# Fitting a minibinder to a SnoaL-like protein

A surface that mixes oily and acidic side chains asks two things of a binder: cover the hydrophobic groups, and leave the nearby charges with water or a suitable partner. That is the problem at this site on a SnoaL-like domain-containing protein from Sphingomonadaceae.

The target sequence: MSLEGNKKVALEFFDAVASGDTARMGALMTDDATWWVIPSTVFSGLHQKNDFLAIVPQLFAEADGPFTFRFDDITAENNRVAITAKGHILMKSGKAYSSDYHFLLFFRDGKISAGKEYMDSAHVGEVFGFPEATVAA

The starting binder, 78 residues long: SMSLPDYFRSPEGRKMIREHIKKFKEEKGKDLSKEEVRKEAVREFLLENLNIIKSKMLREFMFPVLLNIFEEVLKELQ

This is the structural model for those sequences.
Amino acid sequence: MSLEGNKKVALEFFDAVASGDTARMGALMTDDATWWVIPSTVFSGLHQKNDFLAIVPQLFAEADGPFTFRFDDITAENNRVAITAKGHILMKSGKAYSSDYHFLLFFRDGKISAGKEYMDSAHVGEVFGFPEATVAA
Amino acid sequence: SMSLPDYFRSPEGRKMIREHIKKFKEEKGKDLSKEEVRKEAVREFLLENLNIIKSKMLREFMFPVLLNIFEEVLKELQ
Repeated sequence: MSLEGNKKVALEFFDAVASGDTARMGALMTDDATWWVIPSTVFSGLHQKNDFLAIVPQLFAEADGPFTFRFDDITAENNRVAITAKGHILMKSGKAYSSDYHFLLFFRDGKISAGKEYMDSAHVGEVFGFPEATVAA
Repeated sequence: SMSLPDYFRSPEGRKMIREHIKKFKEEKGKDLSKEEVRKEAVREFLLENLNIIKSKMLREFMFPVLLNIFEEVLKELQ
């Protein structure tokens, strides 16, 4: 596995996220991949691959424009790629979502085996709502 | 494939919501003009439809979406 190969897969993955292409996202992930999101948001927790992929079309359904990423830094070491980025999307509600991100991606055999997602959780709450304890089942 | 927000805004989805609201009114007798009562109705709708809205993350995401659709349907029923 090359560090540059892992960086390329990471950038292709987020291009697929931005375009809402869940088939392409899934092709770049291992079958057993997980995705973790920082606490205190409606997206928070450790998710299995297919539960994570299922949210993407729901998010795009509520959007009023493209989801854009701008990548600031990318570094790779061992089986990991670390990315800092800025994301932006305008919602049909009229709210604009803009967040600074950190992603830590783990690789196995040239595919993403795990992701950790960090963002502005307070702003996620403002735009997407806050967790409702009584829908946690 | 249709997203969950688009599905619940479709005629079929709105029909499901109208039927739930009527059942909720009959069984609970609470005032749906109050926000907390509407939230209770949406929470019950989510729990009754786990086969459609399967994961915790999907239910958390859909809660405010459904709340808005419930408000639209309630206006239609007036």

At the start, M57, L58 and F61 in the binder's fourth helix cover a patch around target F43, I55 and Q58. Binder R9 and R43 form salt bridges with target E62 and E132, respectively.

Each candidate makes one or more replacements in the working design, the best binder so far, and is compared with it. All structures and outcomes here are computed predictions, untested by experiment. Residues belong to the binder unless marked as the target's.

## R59→V

With R59→V in place, the binder is predicted to underperform the working design. In helix 4, R59 only grazes target V135. Valine rests against it, but F61 loses contact with target E62, so the new hydrophobic contact apparently doesn't repay the cost.

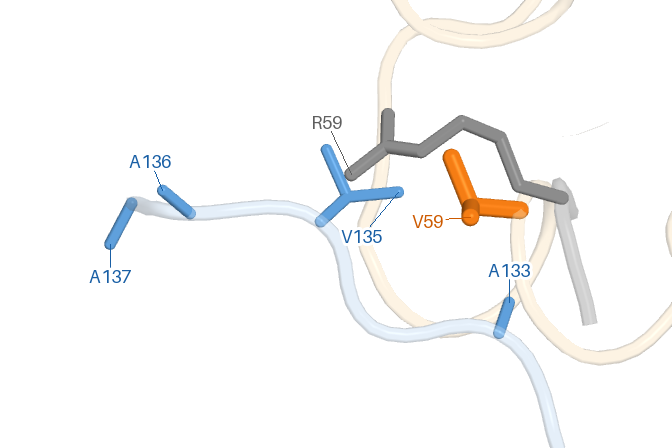
R59→V beside target A133, V135, A136 and A137, with the old side chain gray, the new one orange and target residues blue. These views use one predicted model apiece and draw its polar contacts as dashes; only those that persist from model to model count as bonds in the text.

## R59→G

Compared with the working design, R59→G produces much looser predicted binding. Glycine makes no lasting target contact, although M57 gains one with target F52. Glycine's flexibility may weaken the helix, adding to the cost of losing arginine.

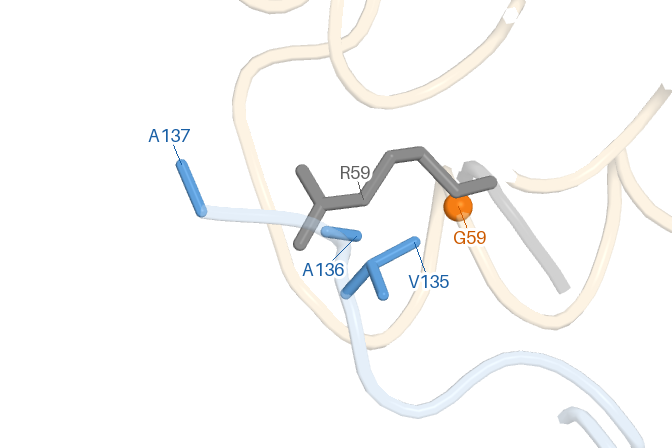
R59→G with target V135, A136 and A137.

## L4→R

In this candidate, L4→R renders the modelled binder less sticky toward the target. L4, in helix 1, lies against target Q58 and makes a backbone hydrogen bond to it. Arginine merely brushes target S44 and G45, and the binder sits differently, suggesting that leucine helps set its orientation.

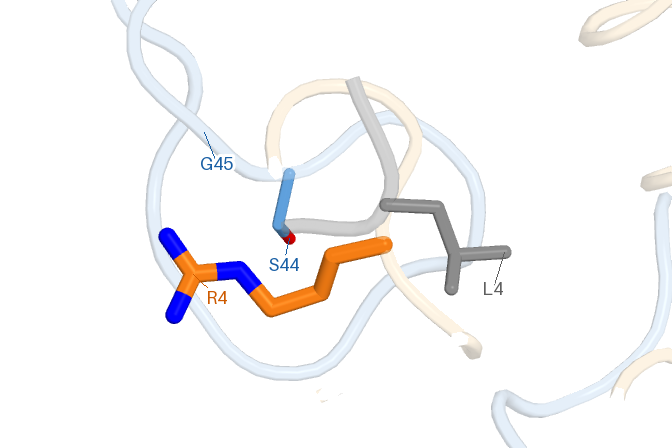
L4→R with target S44 and G45, the old binder laid onto the new pose.

## R9→Q, K39→N and E60→I

The combination of R9→Q, K39→N and E60→I is worth a look, because it greatly impairs predicted binding. Beforehand, R9 in helix 1 pairs with target E62, and K39 in helix 3 skims target E132. E60 in helix 4 touches target V42 and P131 and hydrogen-bonds to the target backbone at E132. With these charges gone, the binder cannot be placed reliably, and no single replacement can be blamed.

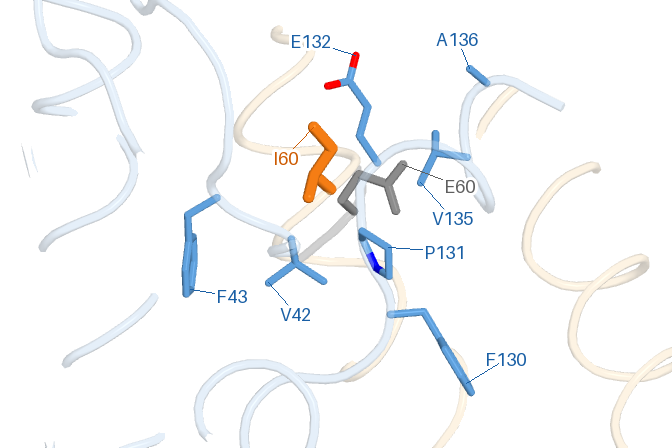
E60→I with target V42, F43, F130, P131, E132, V135 and A136.

## L58→F

After L58→F, the binder is expected to bind far more loosely. Leucine fits against A54, I55 and Q58 on a target helix, whereas phenylalanine leaves the binder's position uncertain. A rigid ring may be too bulky here.

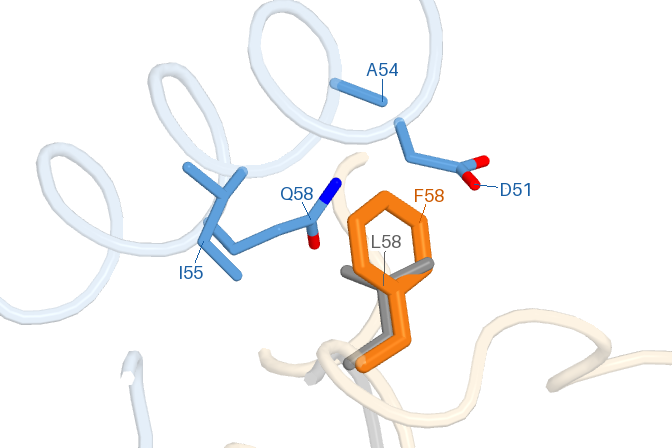
L58→F with target D51, A54, I55 and Q58.

## V65→S

With V65→S in place, the binder falls far behind the working design in predicted binding. V65, in helix 4, hardly reaches target E62, yet serine leaves no dependable binding mode. That faint contact explains little; valine may instead support the binder's own fold.

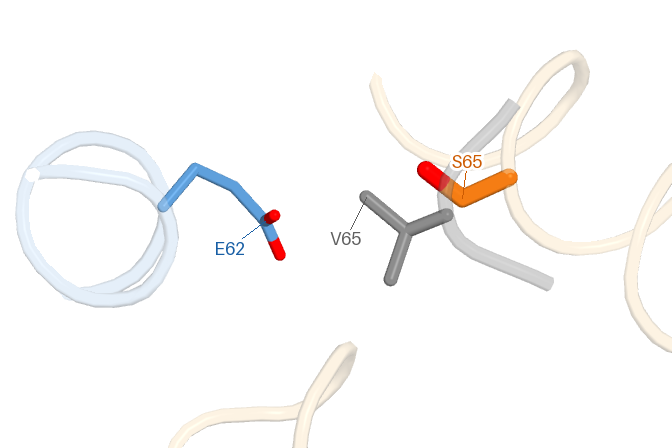
V65→S with target E62.

## L58→Y

L58→Y produces much looser computed binding than the working design. Leucine's fit against target A54, I55 and Q58 again gives way to an uncertain placement. Both rings fare badly, which points to size or shape more than to tyrosine's hydroxyl.

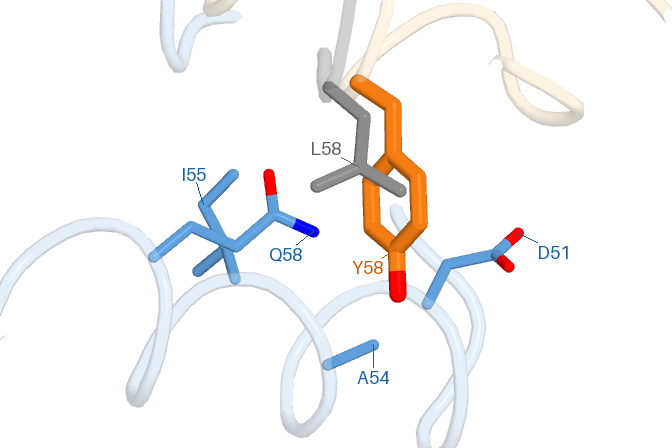
L58→Y with target D51, A54, I55 and Q58.

## E60→D

Here, E60→D renders the modelled binder stickier, and it enters the working design. Aspartate keeps the charge and the contacts with target V42 and P131, but gives up the hydrogen bond to the backbone of target E132.

Elsewhere, M57 gains target F52 and P64 gains target V42, while P5 loses target Q58 and A61, L58 loses target I55, and D6 approaches the similarly charged target E62. The shorter acid may let helix 4 settle well enough to outweigh those costs.

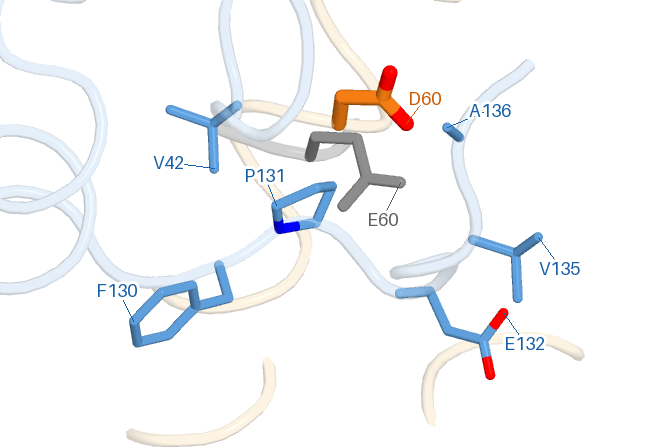
E60→D with target V42, F130, P131, E132, V135 and A136.

## L4→D, R9→V and F63→P

Together, L4→D, R9→V and F63→P merit a look, because they sharply weaken predicted binding. The original residues meet target Q58, E62 and the P131–E132 stretch, respectively; the candidate has no trustworthy docking position. A lost salt bridge, a new acid and a proline inside helix 4 could each contribute.

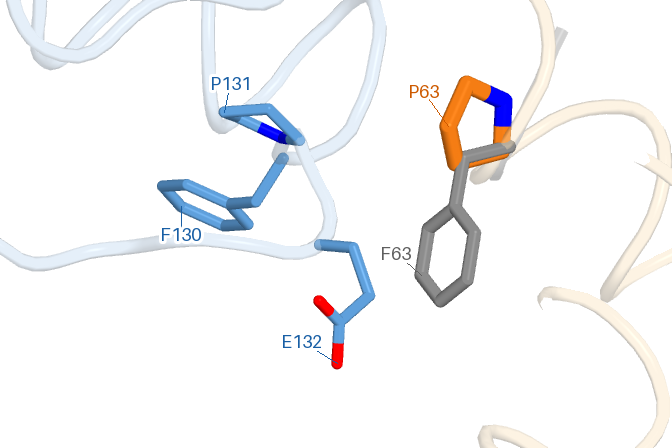
F63→P with target F130, P131 and E132, the candidate laid onto the earlier design's pose.

## D6→E, R9→M and F63→Y

After D6→E, R9→M and F63→Y, the binder is expected to bind far more loosely. Position 6 trades its proximity to target E62 for a salt bridge with target K92. Tyrosine keeps phenylalanine's contacts with target P131 and E132, and L58 regains target A54 and I55. Methionine, however, loses the bridge to target E62, a plausible cause that this candidate doesn't isolate.

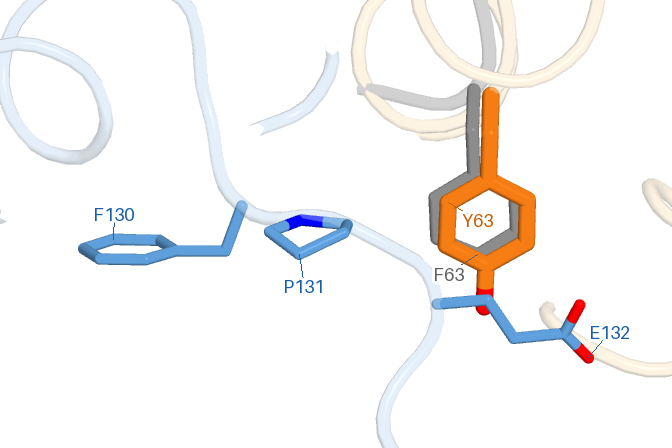
F63→Y with target F130, P131 and E132.

## S55→A

With S55→A in place, the binder is predicted to trail the working design by a wide margin. This loop position touches target D51 either way, and L58 regains target A54 and I55, so the contacts don't explain the drop. Perhaps the hydroxyl helps organize the loop before helix 4.

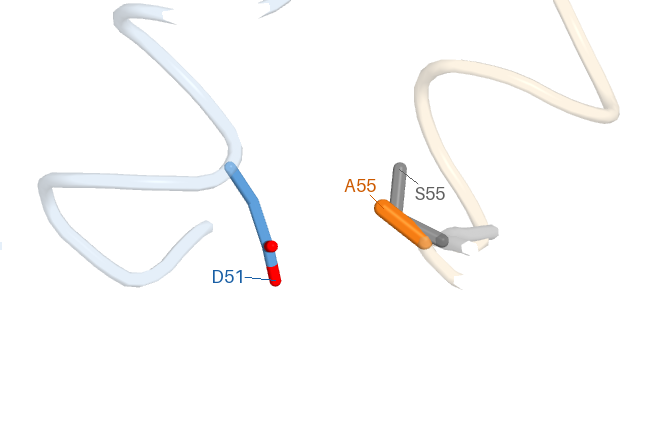
S55→A with target D51.

## F61→H

Against the working design, F61→H produces far looser predicted binding. Phenylalanine nestles among target F43, I55 and Q58, while histidine yields no convincing arrangement. Its smaller, more polar ring probably suits this oily patch poorly.

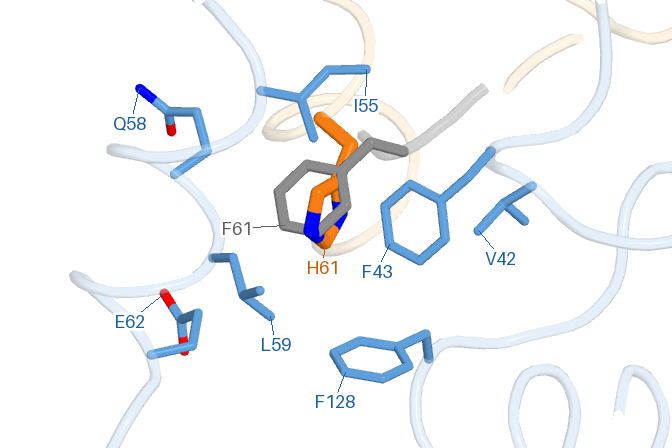
F61→H with target V42, F43, I55, Q58, L59, E62 and F128.

## S3→D

In this candidate, S3→D renders the modelled binder much less sticky. S3, in the loop before helix 1, grazes target Q58 and A61. Aspartate and P5 both settle against target A61, and D6 moves clear of target E62. These changes don't account for the loss, though extra negative charge near an acidic surface might.

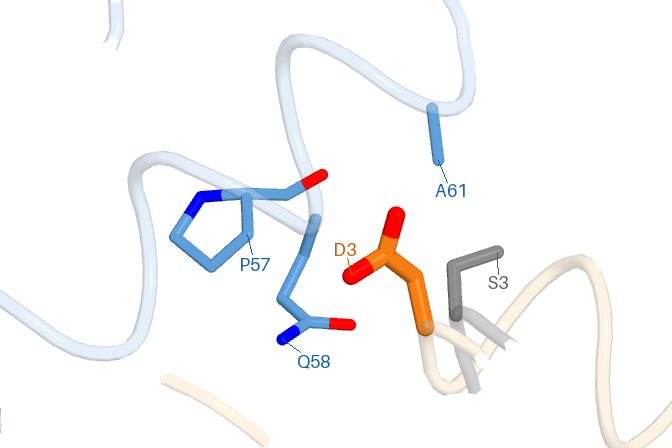
S3→D with target P57, Q58 and A61.

## S3→P, I53→F and S55→T

The set of S3→P, I53→F and S55→T is worth a look, because it improves predicted binding. All three loop replacements join the working design. P3 and P5 now lean on target A61, and D6 leaves target E62, much as with aspartate at position 3 but without added charge.

Threonine keeps a hydroxyl and the contact with target D51, while position 53 has no stable target contact before or after. The credit cannot be divided among them.

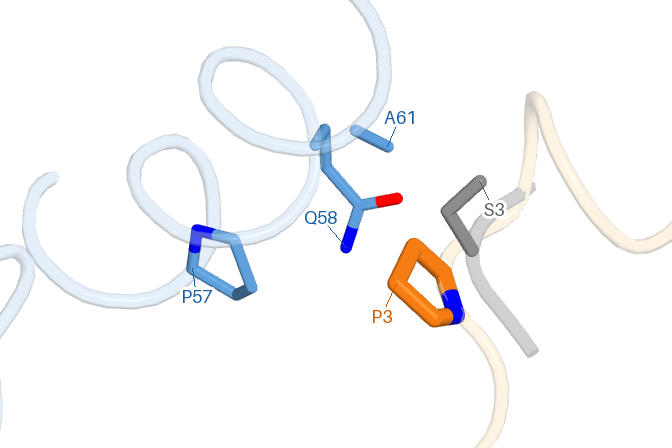
S3→P with target P57, Q58 and A61.

## P64→A

After P64→A, the binder is expected to bind tighter, and the replacement is kept. Proline contacts target V42, F128 and G129, whereas alanine only skims target F128, and M57 loses target F52. In exchange, R43 and D60 hydrogen-bond to the target backbone at E132 and A133, respectively. Removing proline may relax helix 4 and align these polar groups better.

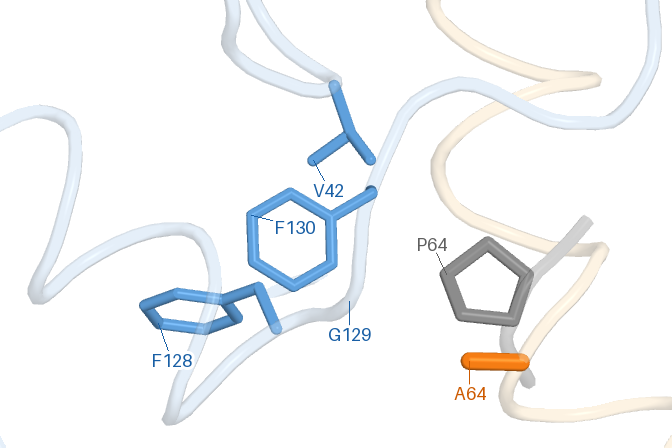
P64→A with target V42, F128, G129 and F130.

## D6→N

With D6→N in place, the binder roughly matches the working design in predicted binding, so D6 stays. Both side chains only brush target A61 and K92, suggesting that this charge matters little here.

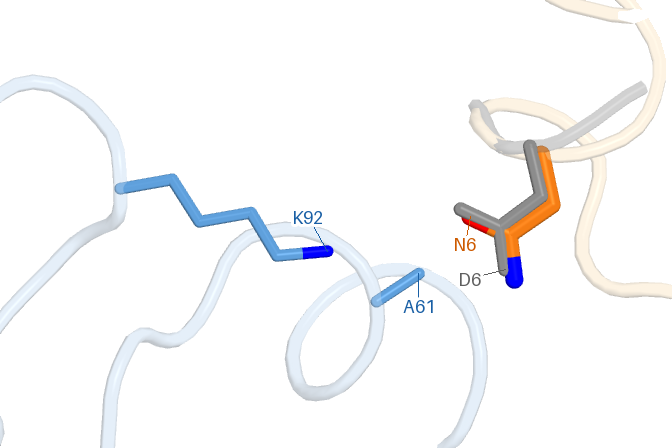
D6→N with target A61 and K92.

## The resulting design

The best design carries S3→P, I53→F, S55→T, E60→D and P64→A. It is predicted to bind far better than the start, with a confidently modelled interface.

Its sequence: SMPLPDYFRSPEGRKMIREHIKKFKEEKGKDLSKEEVRKEAVREFLLENLNIFKTKMLRDFMFAVLLNIFEEVLKELQ

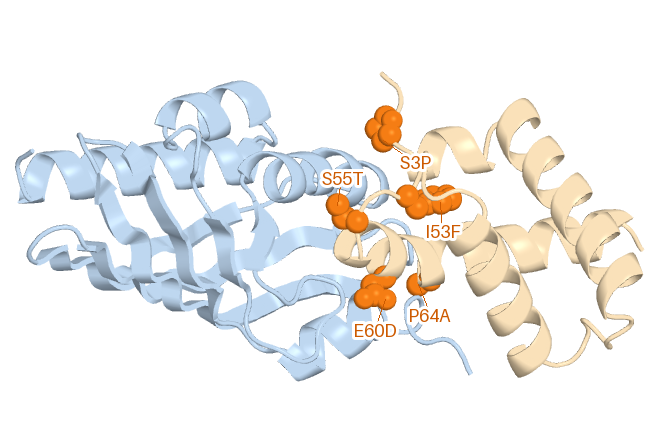
The whole final complex, with the target pale blue, the binder pale orange and side chains that differ from the start as orange spheres.

## What this target wants

The predictions favor a hydrophobic center on helix 4. F61 covers target F43, I55, Q58, L59 and F128, flanked by M57 and L58. Position 61 prefers phenylalanine to histidine, and position 58 prefers leucine to either aromatic tried. Nearby, the nonpolar P3, L4 and P5 cover target Q58 and A61.

Around that center, the favored design meets acids with bases: R9 pairs with target E62, and K39 and R43 with target E132. It offers the target's P131–A133 stretch a short acid at 60 and a ring at 63, with alanine preferred to proline at 64.

The predictions also favor keeping arginine at 59, valine at 65 and a hydroxyl-bearing residue at 55. They argue against aspartate at 3 and arginine at 4, and probably against losing R9, although that is only seen alongside other replacements.